The target is a DUF86 domain-containing protein from Ignavibacteria.

Target sequence: MSKRDWKILFEDILDSIYKIDNYTKGIDFETFKSNSMLIDAVVRNIEIIGEASSKIPDEIKNNFSEVPWVKLKGIRNRIVHDYFGVDVEIIWKIIEKDLVELKQQIEIALKN

Starting antibody Fv, with heavy (HC) and light (LC) chains each numbered sequentially: VH: QITLKESGPTLVKPTQTLTLTCTVSGFSLTDSDIHWIRQPPGKALEWLGVINHSGKTDYNAAFMSRLTITKDNSKNQVVLTMNNMDPVDTATYYCARTDIFYIYFDYWGQGTLVTVSS VL: DIQMTQSPSSLSASVGDRVTITCKASQDIEDDLAWYQQKPGKAPKLLIYDTYSRATGVPDRFSGSGYGTDFTFTISSLQPEDIATYFCQQYYTLETTFGQGTKLEIK

The two are predicted to dock like this:
């Protein structure tokens, strides 16, 4: 995979995080859990993040060890494999915590 | 410190119902998934089922007609009920915890041997 | 369900030896594979998760590799305390399944 190809995958991850941020701006959990269209839009972007992450070679991931690749794999498995169906509480936790960490690390990686 | 401990009868007669309790400490049942896994003597581990953080359950298809997993978050207890026990169900029964996103088991109880015989 | 086949079923080696155990999945499980150590009368202990990653406190001599259906667990330099049964687990599906185990003994 060329340097340009993996940077595109990082940019796809970041673009999806920006969409989730915009969709959930100023929204609390009670509002989020009652809005099925919003939940679906967020879930779709989390799936895009997970799929883009799965395409990044381990060689590249090793160069960016501060990115939480293991956690992203777990998030992808939970969302893509649909173990228990949609769990709104888990999705909200991902938005509040895991995506914030991911965003910071991807932004750092792309600046170099 | 995270711990899990299985308790219940060690001898059960054929056709009887087995009830095992997993008591947990060091974490909340609202933040974890608890699985039941058994190991017949000298054989591979067999996954029985799970109760997730929100109380939803899933069971191994081979055992699902005989299994019920319930929990009481305030008592830190997860209960396995297995109906119609048979001598082939003789095994060490474990409860184990997973991270909320993964189904590999980072903490296990010590296990309890349940013998099914007349 | 996904069947996990380990080989060998038992293995005898000397301290300092490199030990290799394999696990084969009946279908593609990507890298959703863990390795466990189980000593007699004890609960399993997680060693490796996601094929490659060592659990907290697991020595560097334990490693894993593979992708898809064929997986390898390696102890680079066998120690006396490594006497145990080792087994793999797939968690590609919620109905997780385990290998039958490999009993490791010291000569």
């Amino acid at each position: 995979m060329s340097k340009r190809d993996w940077k595109i995958l990082f940019e796809d991850i970041l673009d999806s995080i920006y969409k989730i941020d915009n969709y959930t701006k100023g929204i609390d959990f009670e509002t989020f859990k009652s809005n099925s269209m919003l939940i679906d839009a967020v879930v779709r972007n989390i799936e895009i993040i997970g799929e883009a992450s799965s395409k990044i070679p381990d060689e590249i991931k090793n160069n960016f060890s501060e990115v939480p690749w293991v956690k992203l794999k777990g998030i992808r498995n939970r969302i893509v494999h649909d173990y228990f169906g949609v769990d709104v509480e888990i999705i909200w936790k991902i938005i509040e915590k895991d995506l914030v960490e991911l965003k910071q690390q991807i932004e750092i990686a792309l600046k170099n | 410190q995270i711990t899990l401990k299985e308790s219940g009868p060690t001898l059960v007669k054929p056709t009887q119902t087995l009830t095992l309790t997993c008591t947990v400490s060091g974490f909340s049942l609202t933040d974890s998934d608890i699985h039941w896994i058994r190991q017949p003597p000298g054989k591979a581990l067999e996954w029985l089922g799970v109760i997730n953080h929100s109380g939803k359950t899933d069971y191994n298809a081979a055992f699902m007609s005989r299994l019920t997993i319930t929990k009481d978050n305030s008592k830190n207890q997860v209960v396995l009920t297995m109906n119609n026990m048979d001598p082939v169900d003789t095994a060490t029964y474990y409860c184990a915890r997973t991270d909320i996103f993964y189904i590999y088991f980072d903490y296990w109880g010590q296990g309890t041997l349940v013998t099914v015989s007349s | 369900d996904i069947q996990m086949t380990q080989s060998p079923s038992s293995l005898s080696a000397s301290v300092g030896d490199r030990v290799t155990i394999t696990c084969k999945a009946s279908q593609d499980i990507e890298d959703d594979l863990a390795w466990y150590q189980q000593k007699p009368g004890k609960a399993p202990k997680l060693l490796i998760y996601d094929t490659y990653s060592r659990a907290t406190g697991v020595p560097d001599r334990f490693s894993g590799s593979g992708y898809g259906t064929d997986f390898t667990f390696t102890i680079s330099s066998l120690q006396p305390e490594d006497i145990a049964t080792y087994f793999c687990q797939q968690y590609y599906t919620l109905e997780t399944t385990f290998g039958q185990g490999t009993k490791l003994e010291i000569k």

All structures and binding outcomes here are computed predictions, not laboratory measurements.

## Step 1: HC 52 and 58

The starting antibody cannot be placed reliably on the target, so its contacts are unknown. What does HC Asn52Asp/Asp58Ile, in CDR-H2, do?

Result: Computed binding stays about level. The placement remains uncertain, and the starting design is kept.

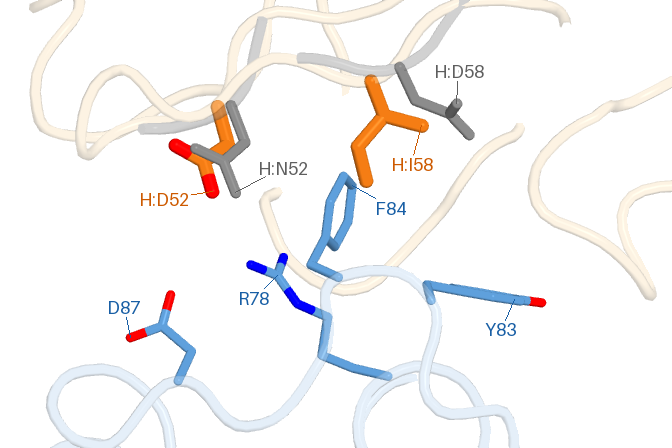
HC Asn52Asp/Asp58Ile, with old side chains in gray, new ones in orange and target Arg78, Tyr83, Phe84 and Asp87 in blue. Throughout, dashed lines are the polar contacts of just the one model drawn; the text goes by what most predictions agree on, which may be fewer bonds.

## Step 2: HC 100 and LC 31

HC Ile100Arg/LC Asp31Arg puts positive charges into CDR-H3 and CDR-L1, at positions with no known partners. How does the design respond?

Result: It is predicted to bind more weakly, and both changes are dropped. There are no dependable contacts to explain why.

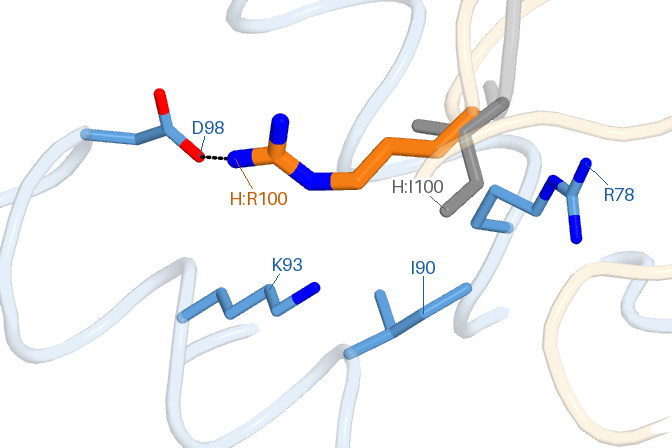
HC Ile100Arg, with target Arg78, Ile90, Lys93 and Asp98.

## Step 3: HC 101 and LC 92

What happens when HC Phe101Val/LC Tyr92Leu replaces two aromatic rings, their contacts also unknown, with smaller aliphatic groups?

Result: Computed binding goes down, so the starting design stays. Either ring may matter, but the complex is too uncertain to show how.

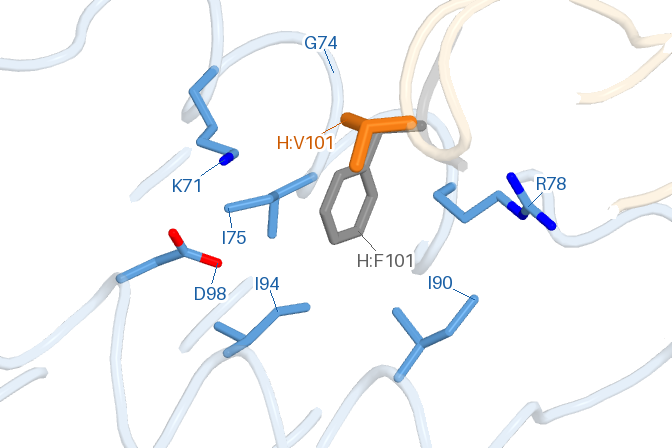
HC Phe101Val, with target residues including Gly74, Ile75, Ile90 and Ile94.

## Step 4: HC 52 and 101

HC Asn52Arg/Phe101Leu adds a long, charged side chain and trades a ring for leucine. Neither original residue has an established contact. How does the pair fare?

Result: It is predicted to be harmful and is discarded. Again, no reliable binding geometry emerges to suggest a cause.

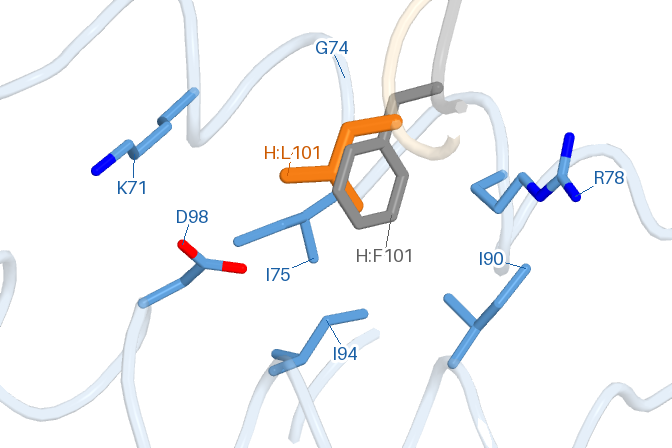
HC Phe101Leu, with target residues including Lys71, Ile75, Arg78 and Ile94.

## Step 5: HC 58 and LC 52

HC Asp58Lys/LC Tyr52Lys places lysines in CDR-H2 and CDR-L2, where the original contacts are likewise undefined. What follows?

Result: The modelled interface improves, making this the best design so far. The antibody now has a defined placement, with HC Lys58 against target Phe84 and LC Lys52 forming a salt bridge to target Asp58. Lysine's hydrocarbon stem suits an aromatic neighbour and its charged tip suits an acid, so either change could be responsible.

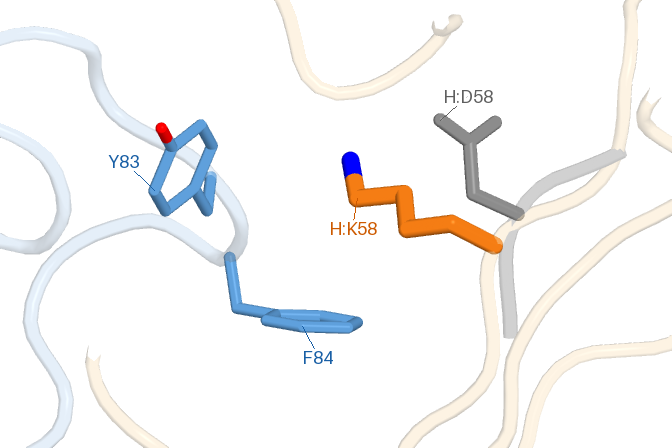
HC Asp58Lys, with target Tyr83 and Phe84.

## Step 6: HC 103 and LC 94

HC Ile103 rests against target Tyr83, and LC Leu94 against target Tyr83 and Phe84. What is the effect of HC Ile103Pro/LC Leu94Gly?

Result: The antibody is predicted to bind more tightly, and both changes are kept. HC Pro103 has no lasting contact, and LC Gly94 only grazes target His81 and Tyr83, so contacts do not explain the gain. Rigid proline or flexible glycine might allow a better loop shape.

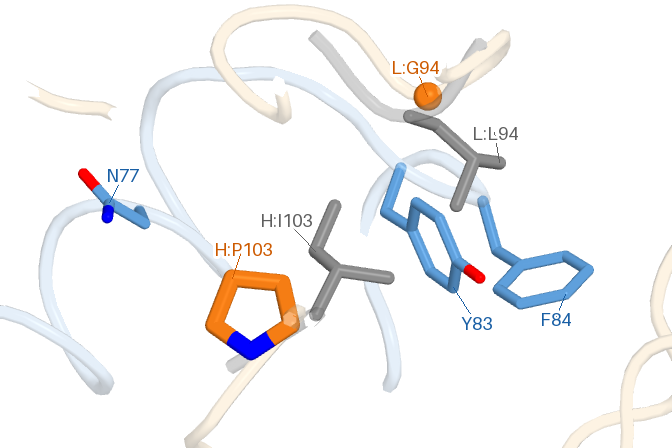
HC Ile103Pro/LC Leu94Gly, with target Asn77, Tyr83 and Phe84.

## Step 7: HC 52 and 102

HC Asn52 touches target Phe84, while HC Tyr102 lies against target Val70 and Lys71. How does the more hydrophobic pair HC Asn52Leu/Tyr102Trp compare?

Result: The modelled interface deteriorates, and the pair is dropped. HC Leu52 still meets target Phe84, but HC Trp102 retains only target Val70. Target Tyr83 gains contacts with HC Pro103 and LC Tyr91, evidently not enough to compensate. Either replacement may fit its site poorly.

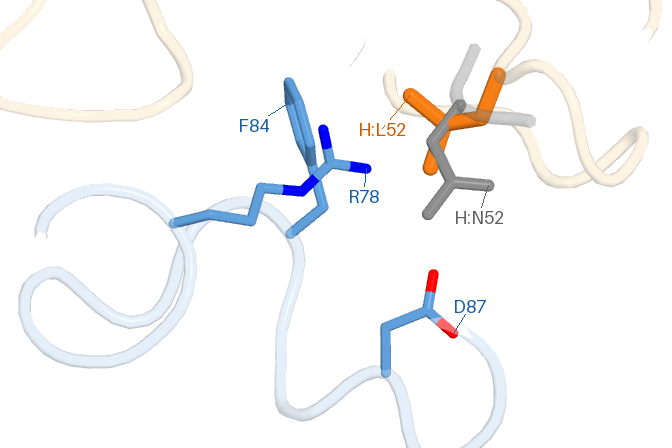
HC Asn52Leu, with target Arg78, Phe84 and Asp87.

## Step 8: HC 58

HC Lys58 leans on target Phe84. What does HC Lys58Arg, which preserves the charge, do?

Result: The change is predicted to be harmless but brings no clear gain, so lysine stays. Arginine contacts target Tyr83 and Phe84 and hydrogen-bonds to the backbone of target Asp82 and Tyr83. Extra contacts need not mean tighter predicted binding.

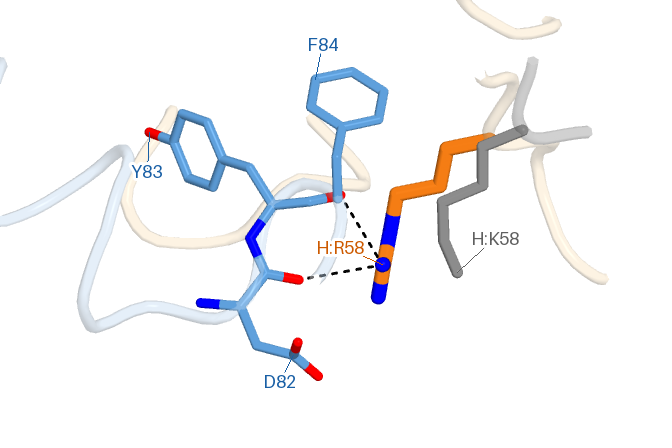
HC Lys58Arg, with target Asp82, Tyr83 and Phe84.

## Step 9: HC 52 and LC 32

HC Asn52 adjoins target Phe84. LC Asp32 forms a salt bridge with target Lys73 and a hydrogen bond with target Asn77. What comes of HC Asn52Ser/LC Asp32Asn?

Result: Computed binding goes up, and both changes carry forward. HC Ser52 still touches target Phe84, and LC Asn32 hydrogen-bonds to both former partners. Elsewhere, HC Lys56 reaches target Asp87 as HC His53 loses its hydrogen bond there. Target Tyr83 gains packing from HC Pro103 and a backbone hydrogen bond from LC Tyr91. The smaller serine may let the loops settle, though neither change is tested alone.

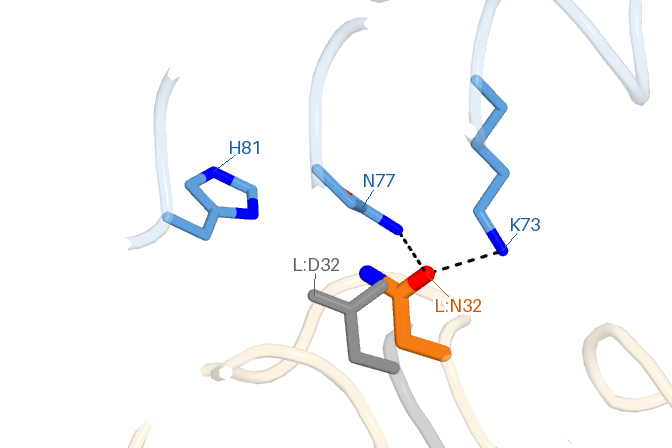
LC Asp32Asn, with target Lys73, Asn77 and His81.

## Step 10: HC 52 and 101

HC Ser52 borders target Phe84. HC Phe101 nestles among the target's helical residues Lys71, Gly74, Ile75, Arg78, Ile90 and Ile94. How does HC Ser52Val/Phe101Met fare?

Result: The modelled interface deteriorates sharply, and neither change is kept. Valine maintains the target Phe84 contact, but methionine reaches only target Ile75 and Ile94. HC Lys56, Ile100 and Pro103 also lose packing against target Asp87, Arg78 and Tyr83, respectively. A slender methionine probably fills this pocket less well than a broad ring, although valine may contribute to the loss.

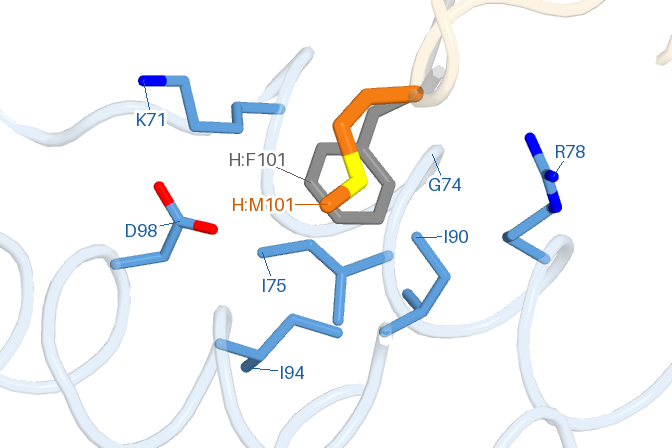
HC Phe101Met, with target residues including Lys71, Gly74, Ile75, Arg78, Ile90 and Ile94.

## Step 11: HC 99

HC Asp99, in CDR-H3, makes no persistent contact with the target. What happens when HC Asp99Gln removes its charge?

Result: The change is predicted to be helpful and joins the best design so far. Glutamine has no regular partner on the target either, so the effect may be indirect, through loop shape or overall charge.

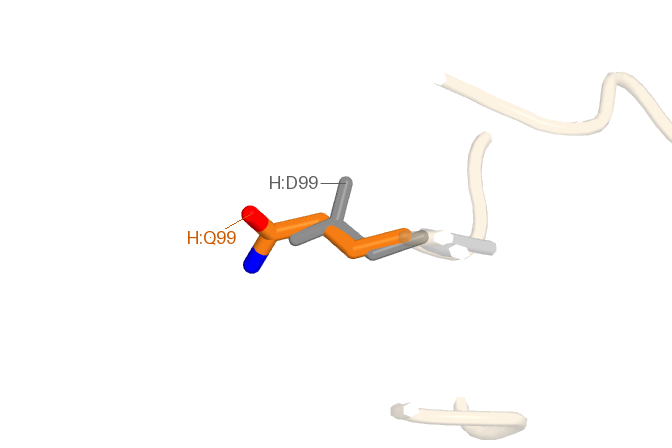
HC Asp99Gln, with no target residue near enough to be drawn.

## Step 12: HC 31 and 55

HC Asp31, in CDR-H1, forms a salt bridge with target Lys93, while HC Gly55 has no stable contact. What does HC Asp31Glu/Gly55Asp do?

Result: Computed binding is essentially unchanged, and the pair is not adopted. Neither new residue holds on to the target, which suggests that this salt bridge is dispensable.

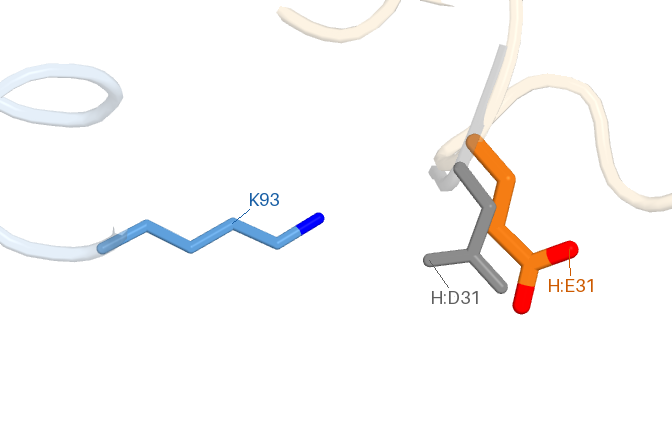
HC Asp31Glu, with target Lys93.

## Step 13: HC 33 and 34

HC Asp33 makes a salt bridge to target Arg78, and HC Ile34 has no consistent target contact. How does HC Asp33Glu/Ile34Val compare?

Result: The modelled interface holds about steady, so the earlier residues stay. Glutamate preserves the salt bridge, and valine adds no contact. Either length of acid seems able to serve here.

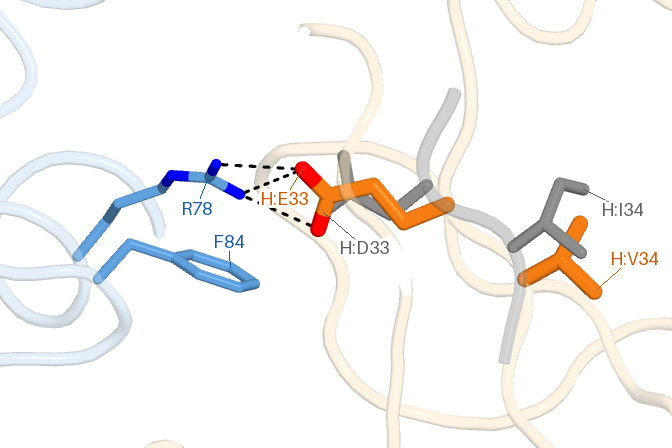
HC Asp33Glu/Ile34Val, with target Arg78 and Phe84.

## Step 14: HC 56 and LC 95

HC Lys56 touches target Phe84 and Asp87, whereas LC Glu95 lacks a regular target partner. What follows when HC Lys56Glu/LC Glu95Arg reverses both charges?

Result: The pair is predicted to be harmless but offers no advantage and is left out. HC Glu56 keeps only target Phe84, and LC Arg95 gains no partner. The contact with target Asp87 appears to matter little.

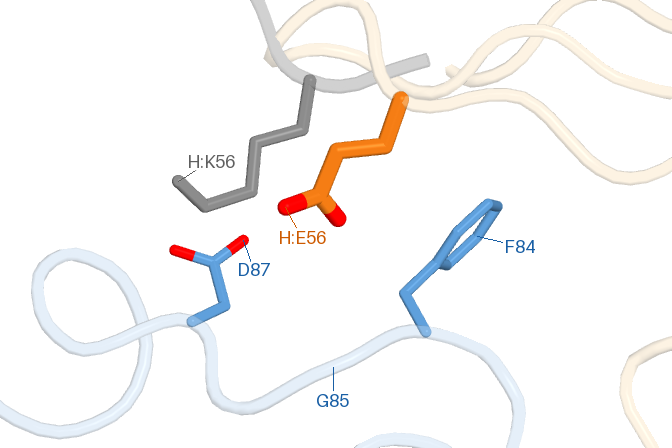
HC Lys56Glu, with target Phe84, Gly85 and Asp87.

## Step 15: HC 54 and 102

HC Ser54 hydrogen-bonds to target Glu89, and HC Tyr102 covers target Val70 and Lys71. What is the effect of HC Ser54His/Tyr102Glu?

Result: The antibody is predicted to bind far more weakly, and both changes are dropped. HC His54 hydrogen-bonds to target Asp87 and Glu89, but HC Glu102 disengages from the target. HC Ile100 loses its packing against target Arg78, and target Tyr83 loses its HC Pro103 contact and LC Tyr91 hydrogen bond. Replacing a ring with an acid beside nonpolar surface is the likelier cause, though histidine cannot be excluded.

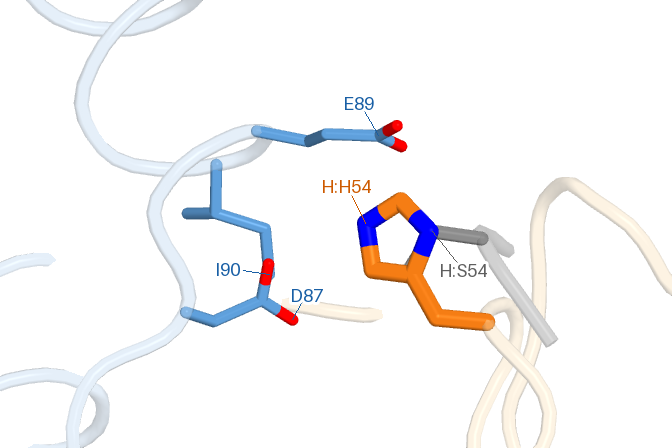
HC Ser54His, with target Asp87, Glu89 and Ile90.

## The final design

The overall best comes from step 11 and is predicted to bind far more tightly than the start. It carries HC Asn52Ser/Asp58Lys/Asp99Gln/Ile103Pro and LC Asp32Asn/Tyr52Lys/Leu94Gly.

Final sequence: VH: QITLKESGPTLVKPTQTLTLTCTVSGFSLTDSDIHWIRQPPGKALEWLGVISHSGKTKYNAAFMSRLTITKDNSKNQVVLTMNNMDPVDTATYYCARTQIFYPYFDYWGQGTLVTVSS VL: DIQMTQSPSSLSASVGDRVTITCKASQDIEDNLAWYQQKPGKAPKLLIYDTKSRATGVPDRFSGSGYGTDFTFTISSLQPEDIATYFCQQYYTGETTFGQGTKLEIK

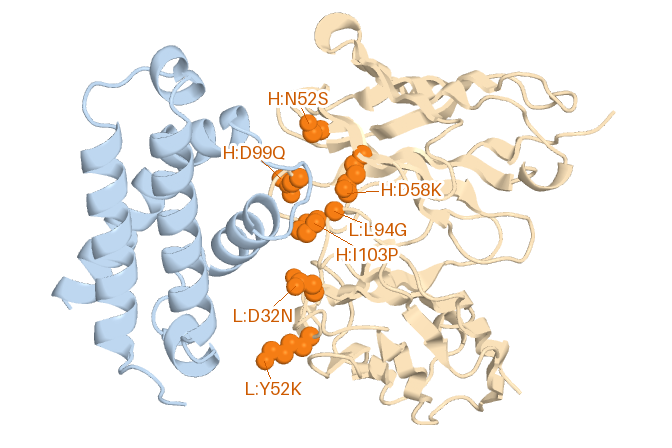
The whole final complex, with the target in pale blue, the binder in pale orange and side chains that differ from the start as orange spheres.

## What this target wants

The predictions favor a hydrophobic CDR-H3 against the target's helices: HC Ile100 on target Arg78 and Ile90, HC Phe101 in the pocket around target Ile75 and Ile94, and HC Tyr102 over target Val70 and Lys71. Around target Phe84, they favor a small serine at HC 52 and lysine or arginine at HC 58. LC Tyr91 and Tyr92 add backbone hydrogen bonds to target Tyr83 and His81, respectively.

Complementary charges surround this core in the model. HC Asp33 meets target Arg78, LC Glu30 meets target Arg76, LC Asp31 and Asp50 meet target Lys73, and LC Lys52 meets target Asp58. Neutral asparagine suffices at LC 32, and proline at HC 103 with glycine at LC 94 is favored as a pair. Glutamine at HC 99 is the only gain traced to a single change.

The predictions argue against replacing the aromatic residues at HC 101 and 102, putting bulkier side chains at HC 52, or introducing arginines at HC 100 and LC 31, although each warning rests on paired changes.